The site on this nicotinamidase from Nostocales poses a problem of mixed chemistry. Its helices and loops place a few nonpolar side chains among many polar and charged ones, so a binder that covers it has to compensate for the water it strips from polar groups.

Target sequence: MNFCLFIIDIQNGFITQNTSHIPQRVKSLLEQNIFEHVIFTKFINMPDSPYVKYLNWHNLISPFEQKIVDKIEPFAQLTFDKTIYTACNEETLNFLNSNNIQKVFICGLDTDSCVLKTAIDFFENNFNPYILEYYSASTGGDKIHQAGILVLSQMIGVNNIVTEPLDRQNLNKYL

Starting minibinder, 64 residues: NPNSPEAKADLNEWHDIAVDYYGKAIAKGTINKDDAEALHALINGDPDIQRRLAEKIAEHKRKQ

Here is the predicted structure of the unmutated complex.
């Protein structure tokens, strides 16, 4: 059974003082070349979306904000767009099934929303999700990030929360 | 840790990239409505951005 890495929504419009350290962490991980399958996702907001209408949240409408951050963009050879929190959809499920992938490592922005929703949706679709906490953050700040991790540990299991930086040696613990 | 020296350096680097993008678009007169609104929000969040943007606009106009 194969495994992959999902890099969720590391885009200009999600970079704040709370998340600005994530692109470099993810770049360092990608430079190790320890994942054969790496999938990037892009959130695309629209003026008539629920995020605008109900949350008055206007990020990720502009083309600049929608771009994957320059620091990791060169690694984005496979990218899926989405207009909702979850990256679990027909396209990504087809990719996972076609490549005999059952273990999915998930990181990116935000821990408590797109990352969380993607993980529990893959779990409910009979995949085994692992959260890379060190490579994840929330625009809402560390308290919200920790709340997301707490909920994830309850829903997908505490042993599926990876708190340490990864290399090839410690990745094997989860394979 | 958002307050670490590394996180602050990463945010500043990202701000440099953003102001270069917006400064170039303004200098060329090609900034679209959505980017202008995003820029306005960025300036409101960090007043130093306005000063850095003015410098980048001037720089890009000289290069034309």
């Amino acid at each position: 059974m194969n495994f992959c890495l999902f890099i969720i929504d590391i885009q200009n419009g999600f970079i704040t003082q709370n998340t600005s350290h994530i692109p470099q962490r993810v770049k360092s991980l990608l430079e190790q070349n320890i994942f054969e399958h790496v999938i990037f996702t892009k959130f695309i907001n629209m003026p008539d979306s629920p995020y605008v209408k109900y949350l008055n949240w206007h990020n990720l409408i502009s083309p600049f904000e929608q771009k994957i951050v320059d620091k990791i963009e060169p690694f984005a050879q496979l990218t899926f767009d989405k207009t909702i929190y979850t990256a679990c959809n027909e396209e990504t499920l087809n990719f996972l099934n076609s490549n005999n992938i059952q273990k999915v490592f998930i990181c990116g922005l935000d821990t408590d929303s797109c990352v969380l929703k993607t993980a529990i949706d893959f779990f409910e679709n009979n995949f085994n999700p692992y959260i890379l906490e060190y490579y994840s953050a929330s625009t809402g700040g560390d308290k919200i990030h920790q709340a997301g991790i707490l909920v994830l540990s309850q829903m997908i299991g505490v042993n599926n929360i990876v708190t340490e930086p990864l290399d090839r040696q410690n990745l094997n613990k989860y394979l | 840790n958002p307050n670490s020296p590394e996180a602050k350096a990463d945010l500043n680097e990202w701000h440099d990239i953003a102001v270069d993008y917006y400064g170039k678009a303004i200098a060329k007169g090609t900034i679209n409505k959505d980017d202008a609104e995003a820029l306005h929000a960025l300036i409101n969040g960090d007043p130093d951005i306005q000063r850095r943007l003015a410098e980048k606009i001037a720089e890009h106009k000289r290069k034309q």

All structures and effects described here come from comparing computed models of the complex, and none is measured.

## Variant 1: A41R

Binder Ala41, in helix 2, has no steady contact with the target. Here A41R raises predicted binding sharply, and the variant becomes the reference, the best design so far and the basis for further substitutions. Arg41 lies against target His58 and hydrogen-bonds to its backbone, while also forming a hydrogen bond to Asn59 and a salt bridge with Glu65. Its length and charged tip probably engage partners that alanine cannot reach.

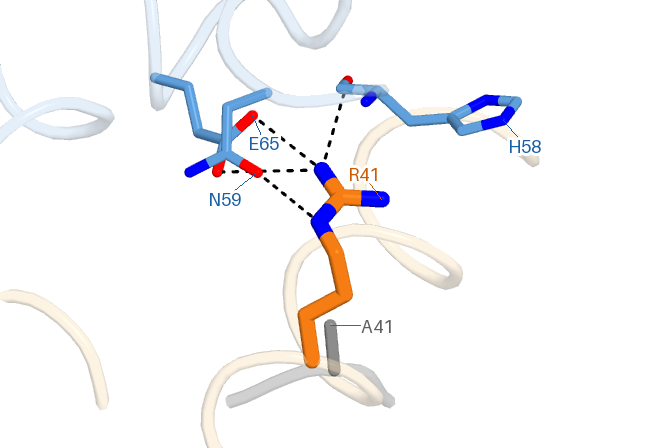
A41R beside target His58, Asn59 and Glu65, with the old side chain gray, the new one orange and target residues blue. Each close-up shows one of several predicted models, with close polar atoms joined by dashes; the text follows the consensus of the predictions, so the two can differ.

## Variant 2: R41L

Leucine replaces the arginine that contacts target His58, Asn59 and Glu65. Carrying R41L, the design is predicted to be a far weaker binder than the reference. Leu41 only grazes Asn59, and binder Pro2 loses contact with target Gln17. Nonpolar bulk seems a poor substitute for charge and hydrogen-bond donors here.

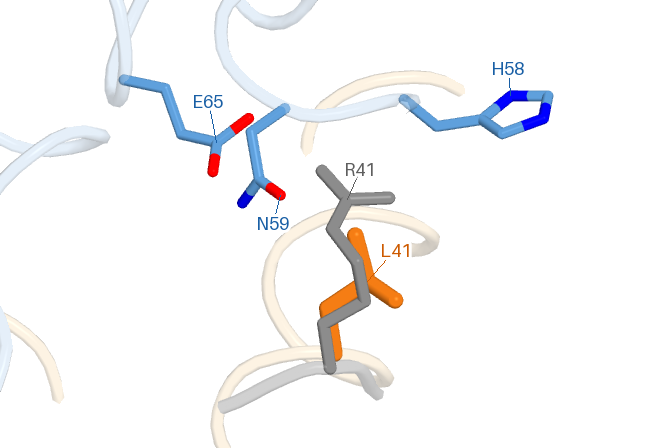
R41L with target His58, Asn59 and Glu65.

## Variant 3: E13H

Binder Glu13, in helix 1, forms a salt bridge with target Lys71. All told, the E13H variant is expected to bind more weakly. His13 has no steady partner, and binder Pro2 leaves target Gln17. Binder Asp10 now pairs with Lys71 and binder Ile17 meets target Asp70, but these contacts apparently do not make up for the missing glutamate.

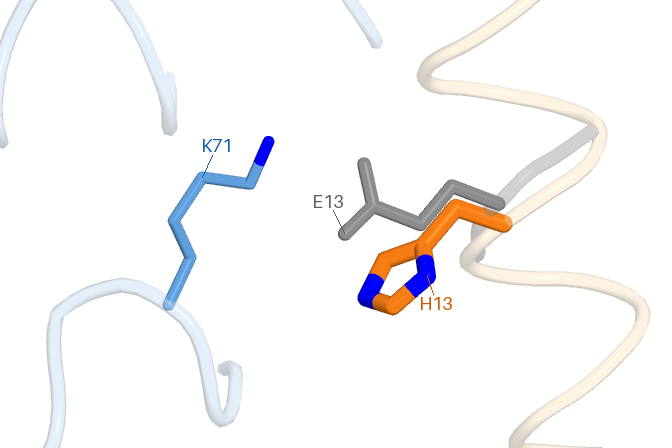
E13H with target Lys71.

## Variant 4: N44K

Asn44 sits in a binder loop, without lasting contact with the target. Carrying N44K, the modelled complex appears more stable, and this variant becomes the reference. Lys44 finds no steady partner either, so the contacts do not explain the gain.

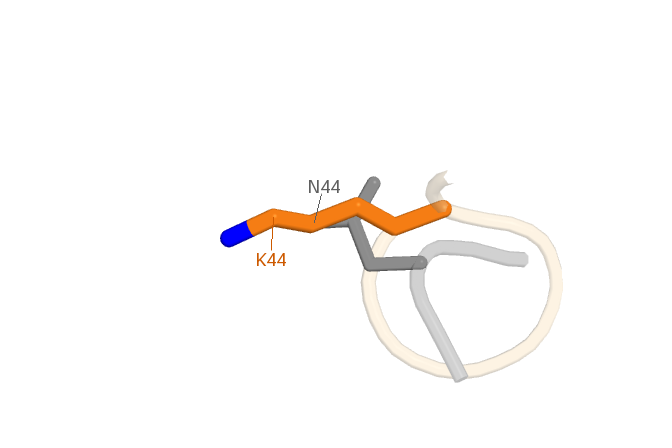
N44K, with no target residue close enough to draw.

## Variant 5: V19L

Binder Val19 lies in helix 1 and does not consistently touch the target. Here V19L keeps predicted binding about steady and is not carried forward. Leu19 also stays out of the interface, which is probably why this conservative exchange matters little.

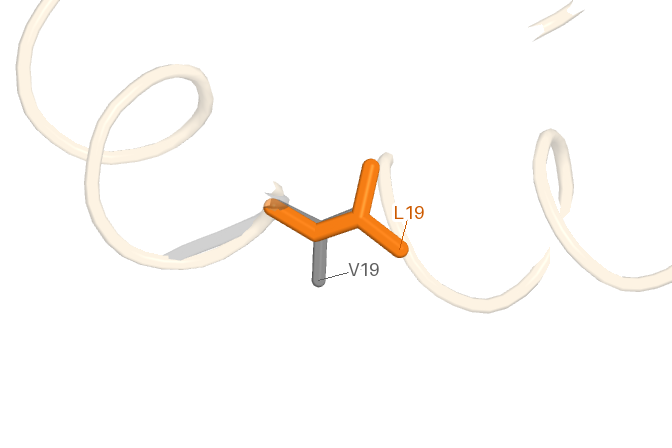
V19L, with no target residue near enough to show.

## Variant 6: N32V

Asn32, in a binder loop, rests against target Pro63. Carrying N32V, the design is predicted to be a stronger binder, and the reference is now A41R/N44K/N32V. Val32 keeps the contact, and binder Asp35 also settles against Pro63. A nonpolar side chain plausibly suits the proline ring better than an amide does.

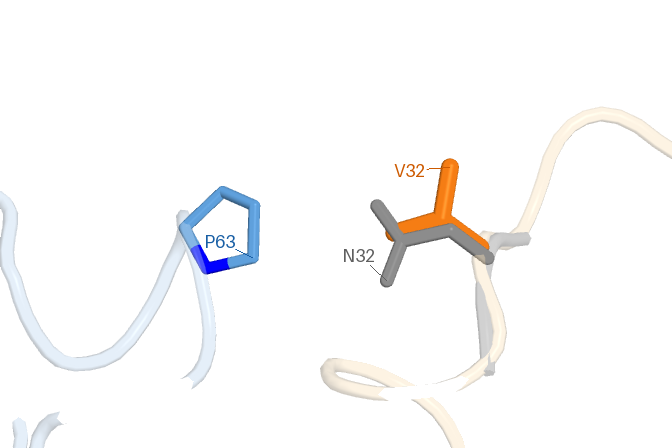
N32V with target Pro63.

## Variant 7: L11W

Binder Leu11, in helix 1, lies against target Gln17 and Ser20. All told, the L11W variant is predicted to bind more weakly. Trp11 keeps those neighbours and adds target Ile15 and Thr16, but binder Arg41 loses its hydrogen bond to target Asn59. The large ring may shift the binder enough to disturb distant contacts.

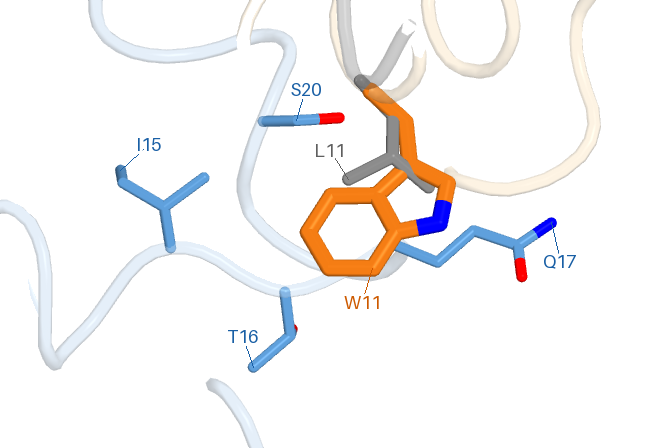
L11W with target Ile15, Thr16, Gln17 and Ser20.

## Variant 8: W14Q

Binder Trp14, in helix 1, hydrogen-bonds to target Asn12 and leans on both Asn12 and Ile15. Carrying W14Q, the modelled complex appears about as stable as the reference, which keeps its tryptophan.

Gln14 preserves the hydrogen bond and the Ile15 contact, suggesting that the large ring is dispensable. Elsewhere, binder Leu11 reaches target Thr16 and binder Ile17 reaches target Phe64 and Asp70. These gains may offset the loss of binder Asp10's contact with target His21 and binder Arg41's hydrogen bond to target Asn59.

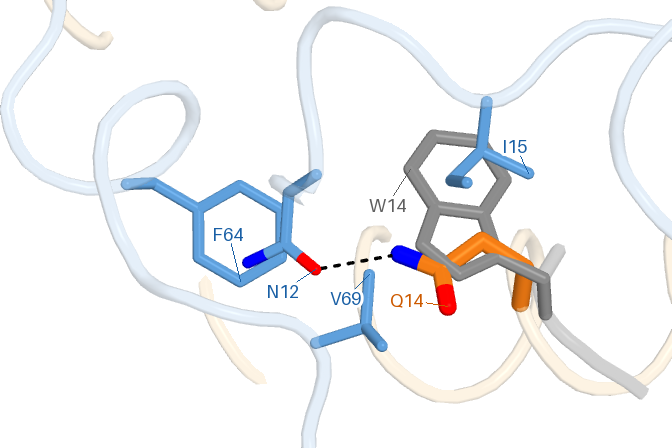
W14Q with target Asn12, Ile15, Phe64 and Val69.

## Variant 9: A38Y

Binder Ala38, in helix 2, sits against target Glu65. Here A38Y lowers predicted binding. Tyr38 touches target Phe64 as well as Glu65, and binder Trp14 also meets Phe64. The added contacts do not explain the decline, though the ring may crowd a space better suited to a methyl group.

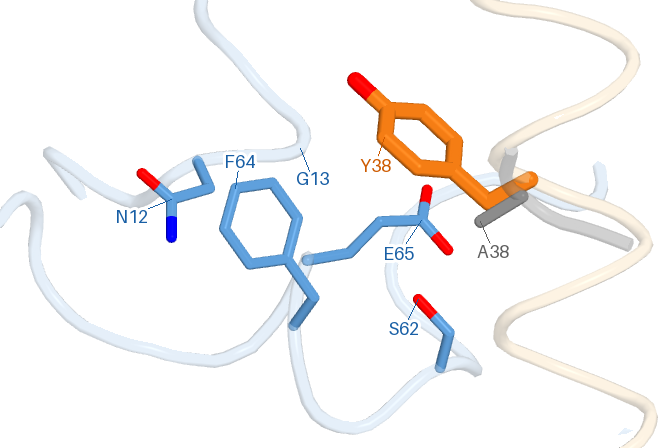
A38Y with target Asn12, Gly13, Ser62, Phe64 and Glu65.

## Variant 10: D34V

Binder Asp34, in helix 2, contacts target Ile61 and Ser62. Carrying D34V, the design is expected to be a much weaker binder than the reference. Val34 retains only Ser62. Binder Val32 and Asp35 both come away from target Pro63, and Asp35 loses its hydrogen bond to the backbone of target Phe64. Aspartate generally suits the start of a helix better than valine does, so it may hold this stretch in position.

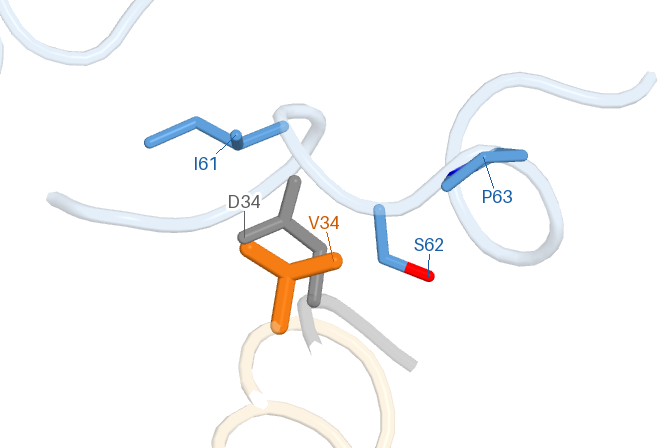
D34V with target Ile61, Ser62 and Pro63.

## Variant 11: Y22R

Binder Tyr22, in helix 1, presses against target Phe64. All told, the Y22R variant is predicted to bind far more weakly. The binder cannot be placed reliably on the target, so its new contacts are unknown. Losing the aromatic partner of Phe64 is a plausible cause.

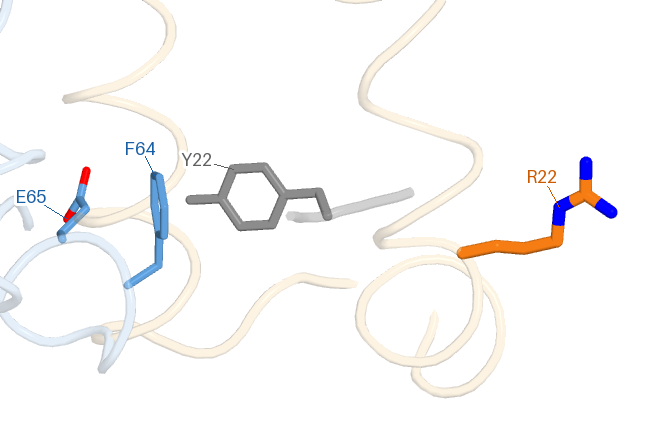
Y22R laid onto the reference pose, with target Phe64 and Glu65.

## Variant 12: L11E

Glutamate replaces binder Leu11 beside target Gln17 and Ser20. Carrying L11E, the modelled complex appears much less stable than the reference. Glu11 touches Gln17 and makes a backbone hydrogen bond to Ser20, while binder Trp14 loses its hydrogen bond to target Asn12. Partly burying a carboxylate without a positive partner is probably costly.

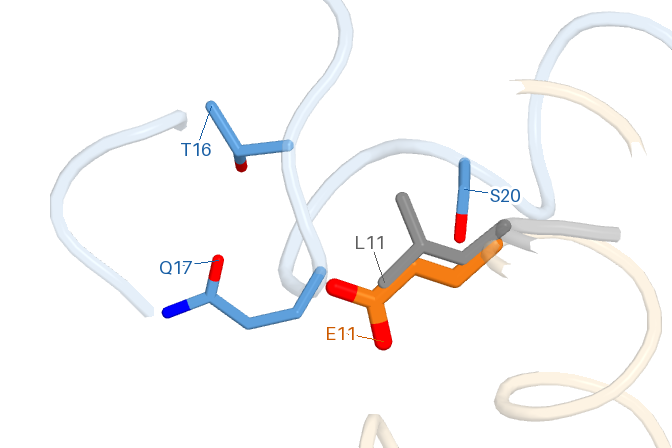
L11E with target Thr16, Gln17 and Ser20.

## Variant 13: E13R

This substitution reverses the charge of binder Glu13, the salt-bridge partner of target Lys71. Here E13R lowers predicted binding. Arg13 puts a positive charge near the lysine, likely turning attraction into repulsion. Together with E13H, this points to a preference for an acidic side chain.

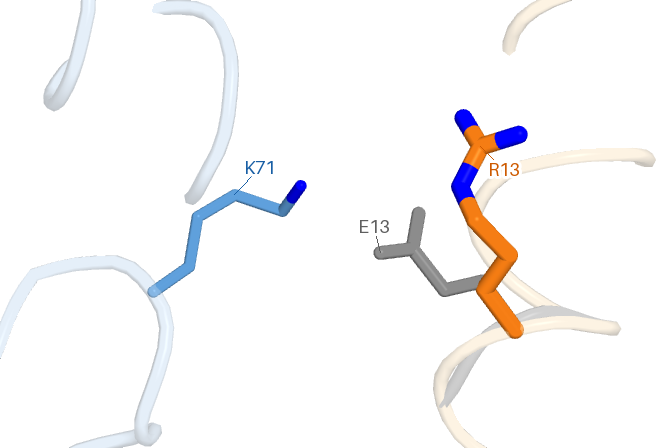
E13R with target Lys71.

## Variant 14: Y22M

Methionine, nonpolar and flexible, replaces the binder tyrosine that lies against target Phe64. Carrying Y22M, the design is predicted to be a far weaker binder than the reference. Its modelled position is too uncertain to assign contacts. Since both arginine and methionine fare badly, the position seems to need tyrosine's flat ring or its hydroxyl, beyond simple hydrophobicity.

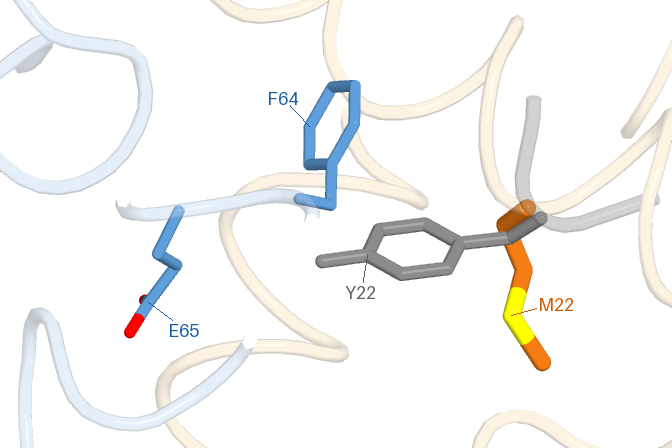
Y22M laid onto the reference pose, with target Phe64 and Glu65.

## Variant 15: L11I

Binder Leu11, next to target Gln17 and Ser20, is exchanged for its isomer. All told, the L11I variant is expected to bind more weakly. Ile11 adds a contact with target Thr16, but binder Ala7 loses its backbone hydrogen bond to Ser20. Branching nearer the backbone may alter how the helix sits. With tryptophan and glutamate also disfavored, leucine's shape appears to matter along with its nonpolar character.

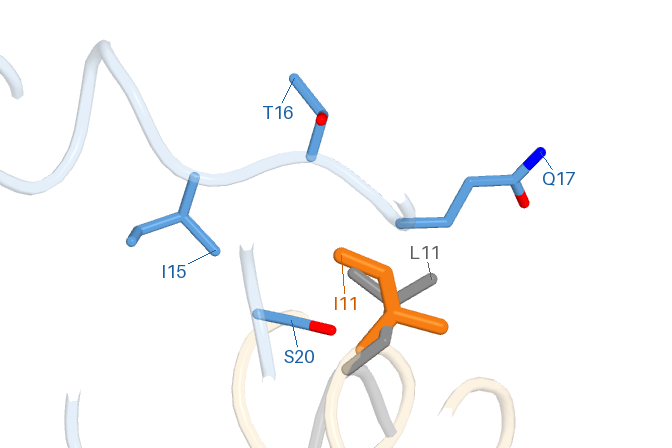
L11I with target Ile15, Thr16, Gln17 and Ser20.

## Variant 16: Y21K

Binder Tyr21, in helix 1, also rests on target Phe64. Carrying Y21K, the modelled complex appears far less stable than the reference. Lys21 still touches Phe64 and forms a salt bridge with target Asp70, while binder Asp34 loses contact with target Ile61. The new ion pair probably cannot repay the loss of aromatic packing.

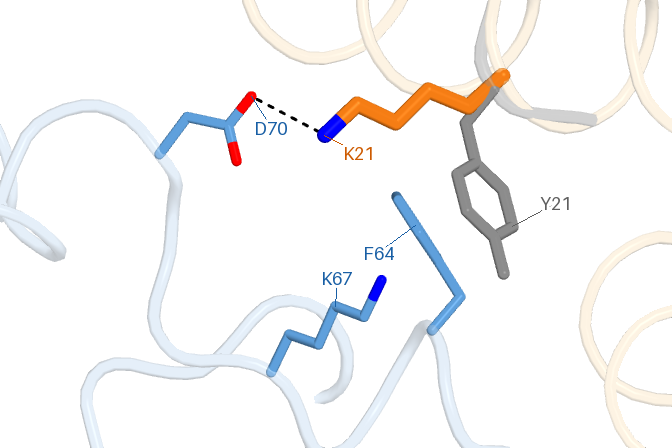
Y21K with target Phe64, Lys67 and Asp70.

## What the predictions favor

The best design overall is A41R/N44K/N32V. It is predicted to bind far more strongly than the starting design, and its interface is modelled with confidence.

Final sequence: NPNSPEAKADLNEWHDIAVDYYGKAIAKGTIVKDDAEALHRLIKGDPDIQRRLAEKIAEHKRKQ

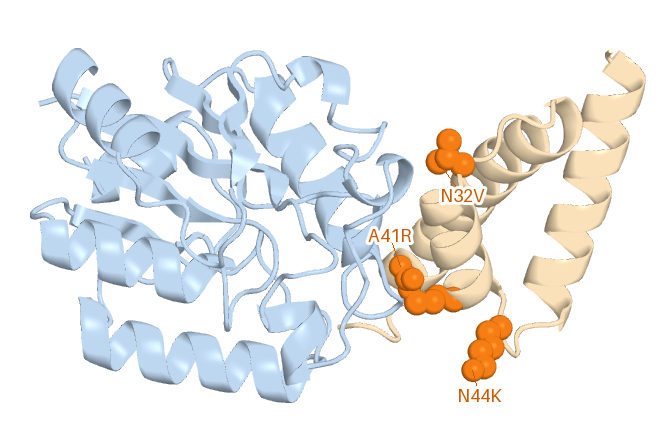
The final complex, with the target pale blue, the binder pale orange and the side chains changed by A41R/N44K/N32V as orange spheres.

On binder helix 1, the predictions favor the aromatic rings of Tyr21 and Tyr22, which join Ala18 around target Phe64. They also favor leucine at position 11, against target Gln17 and Ser20, and an acidic residue at 13, opposite target Lys71. Position 14 accepts tryptophan or glutamine, both of which hydrogen-bond to target Asn12.

In and around binder helix 2, they favor a long, positive hydrogen-bond donor at 41, where arginine reaches target His58, Asn59 and Glu65. Aspartate is preferred at 34, a small side chain at 38, and nonpolar valine at 32, beside target Pro63. Lysine at 44 helps for reasons the contacts do not reveal.

The changes to avoid most are removing the ring at binder position 21 or 22, putting a negative charge at 11, and making 34 or 41 nonpolar. Large aromatics at 11 or 38 also lower predicted binding, even though they touch more of the target.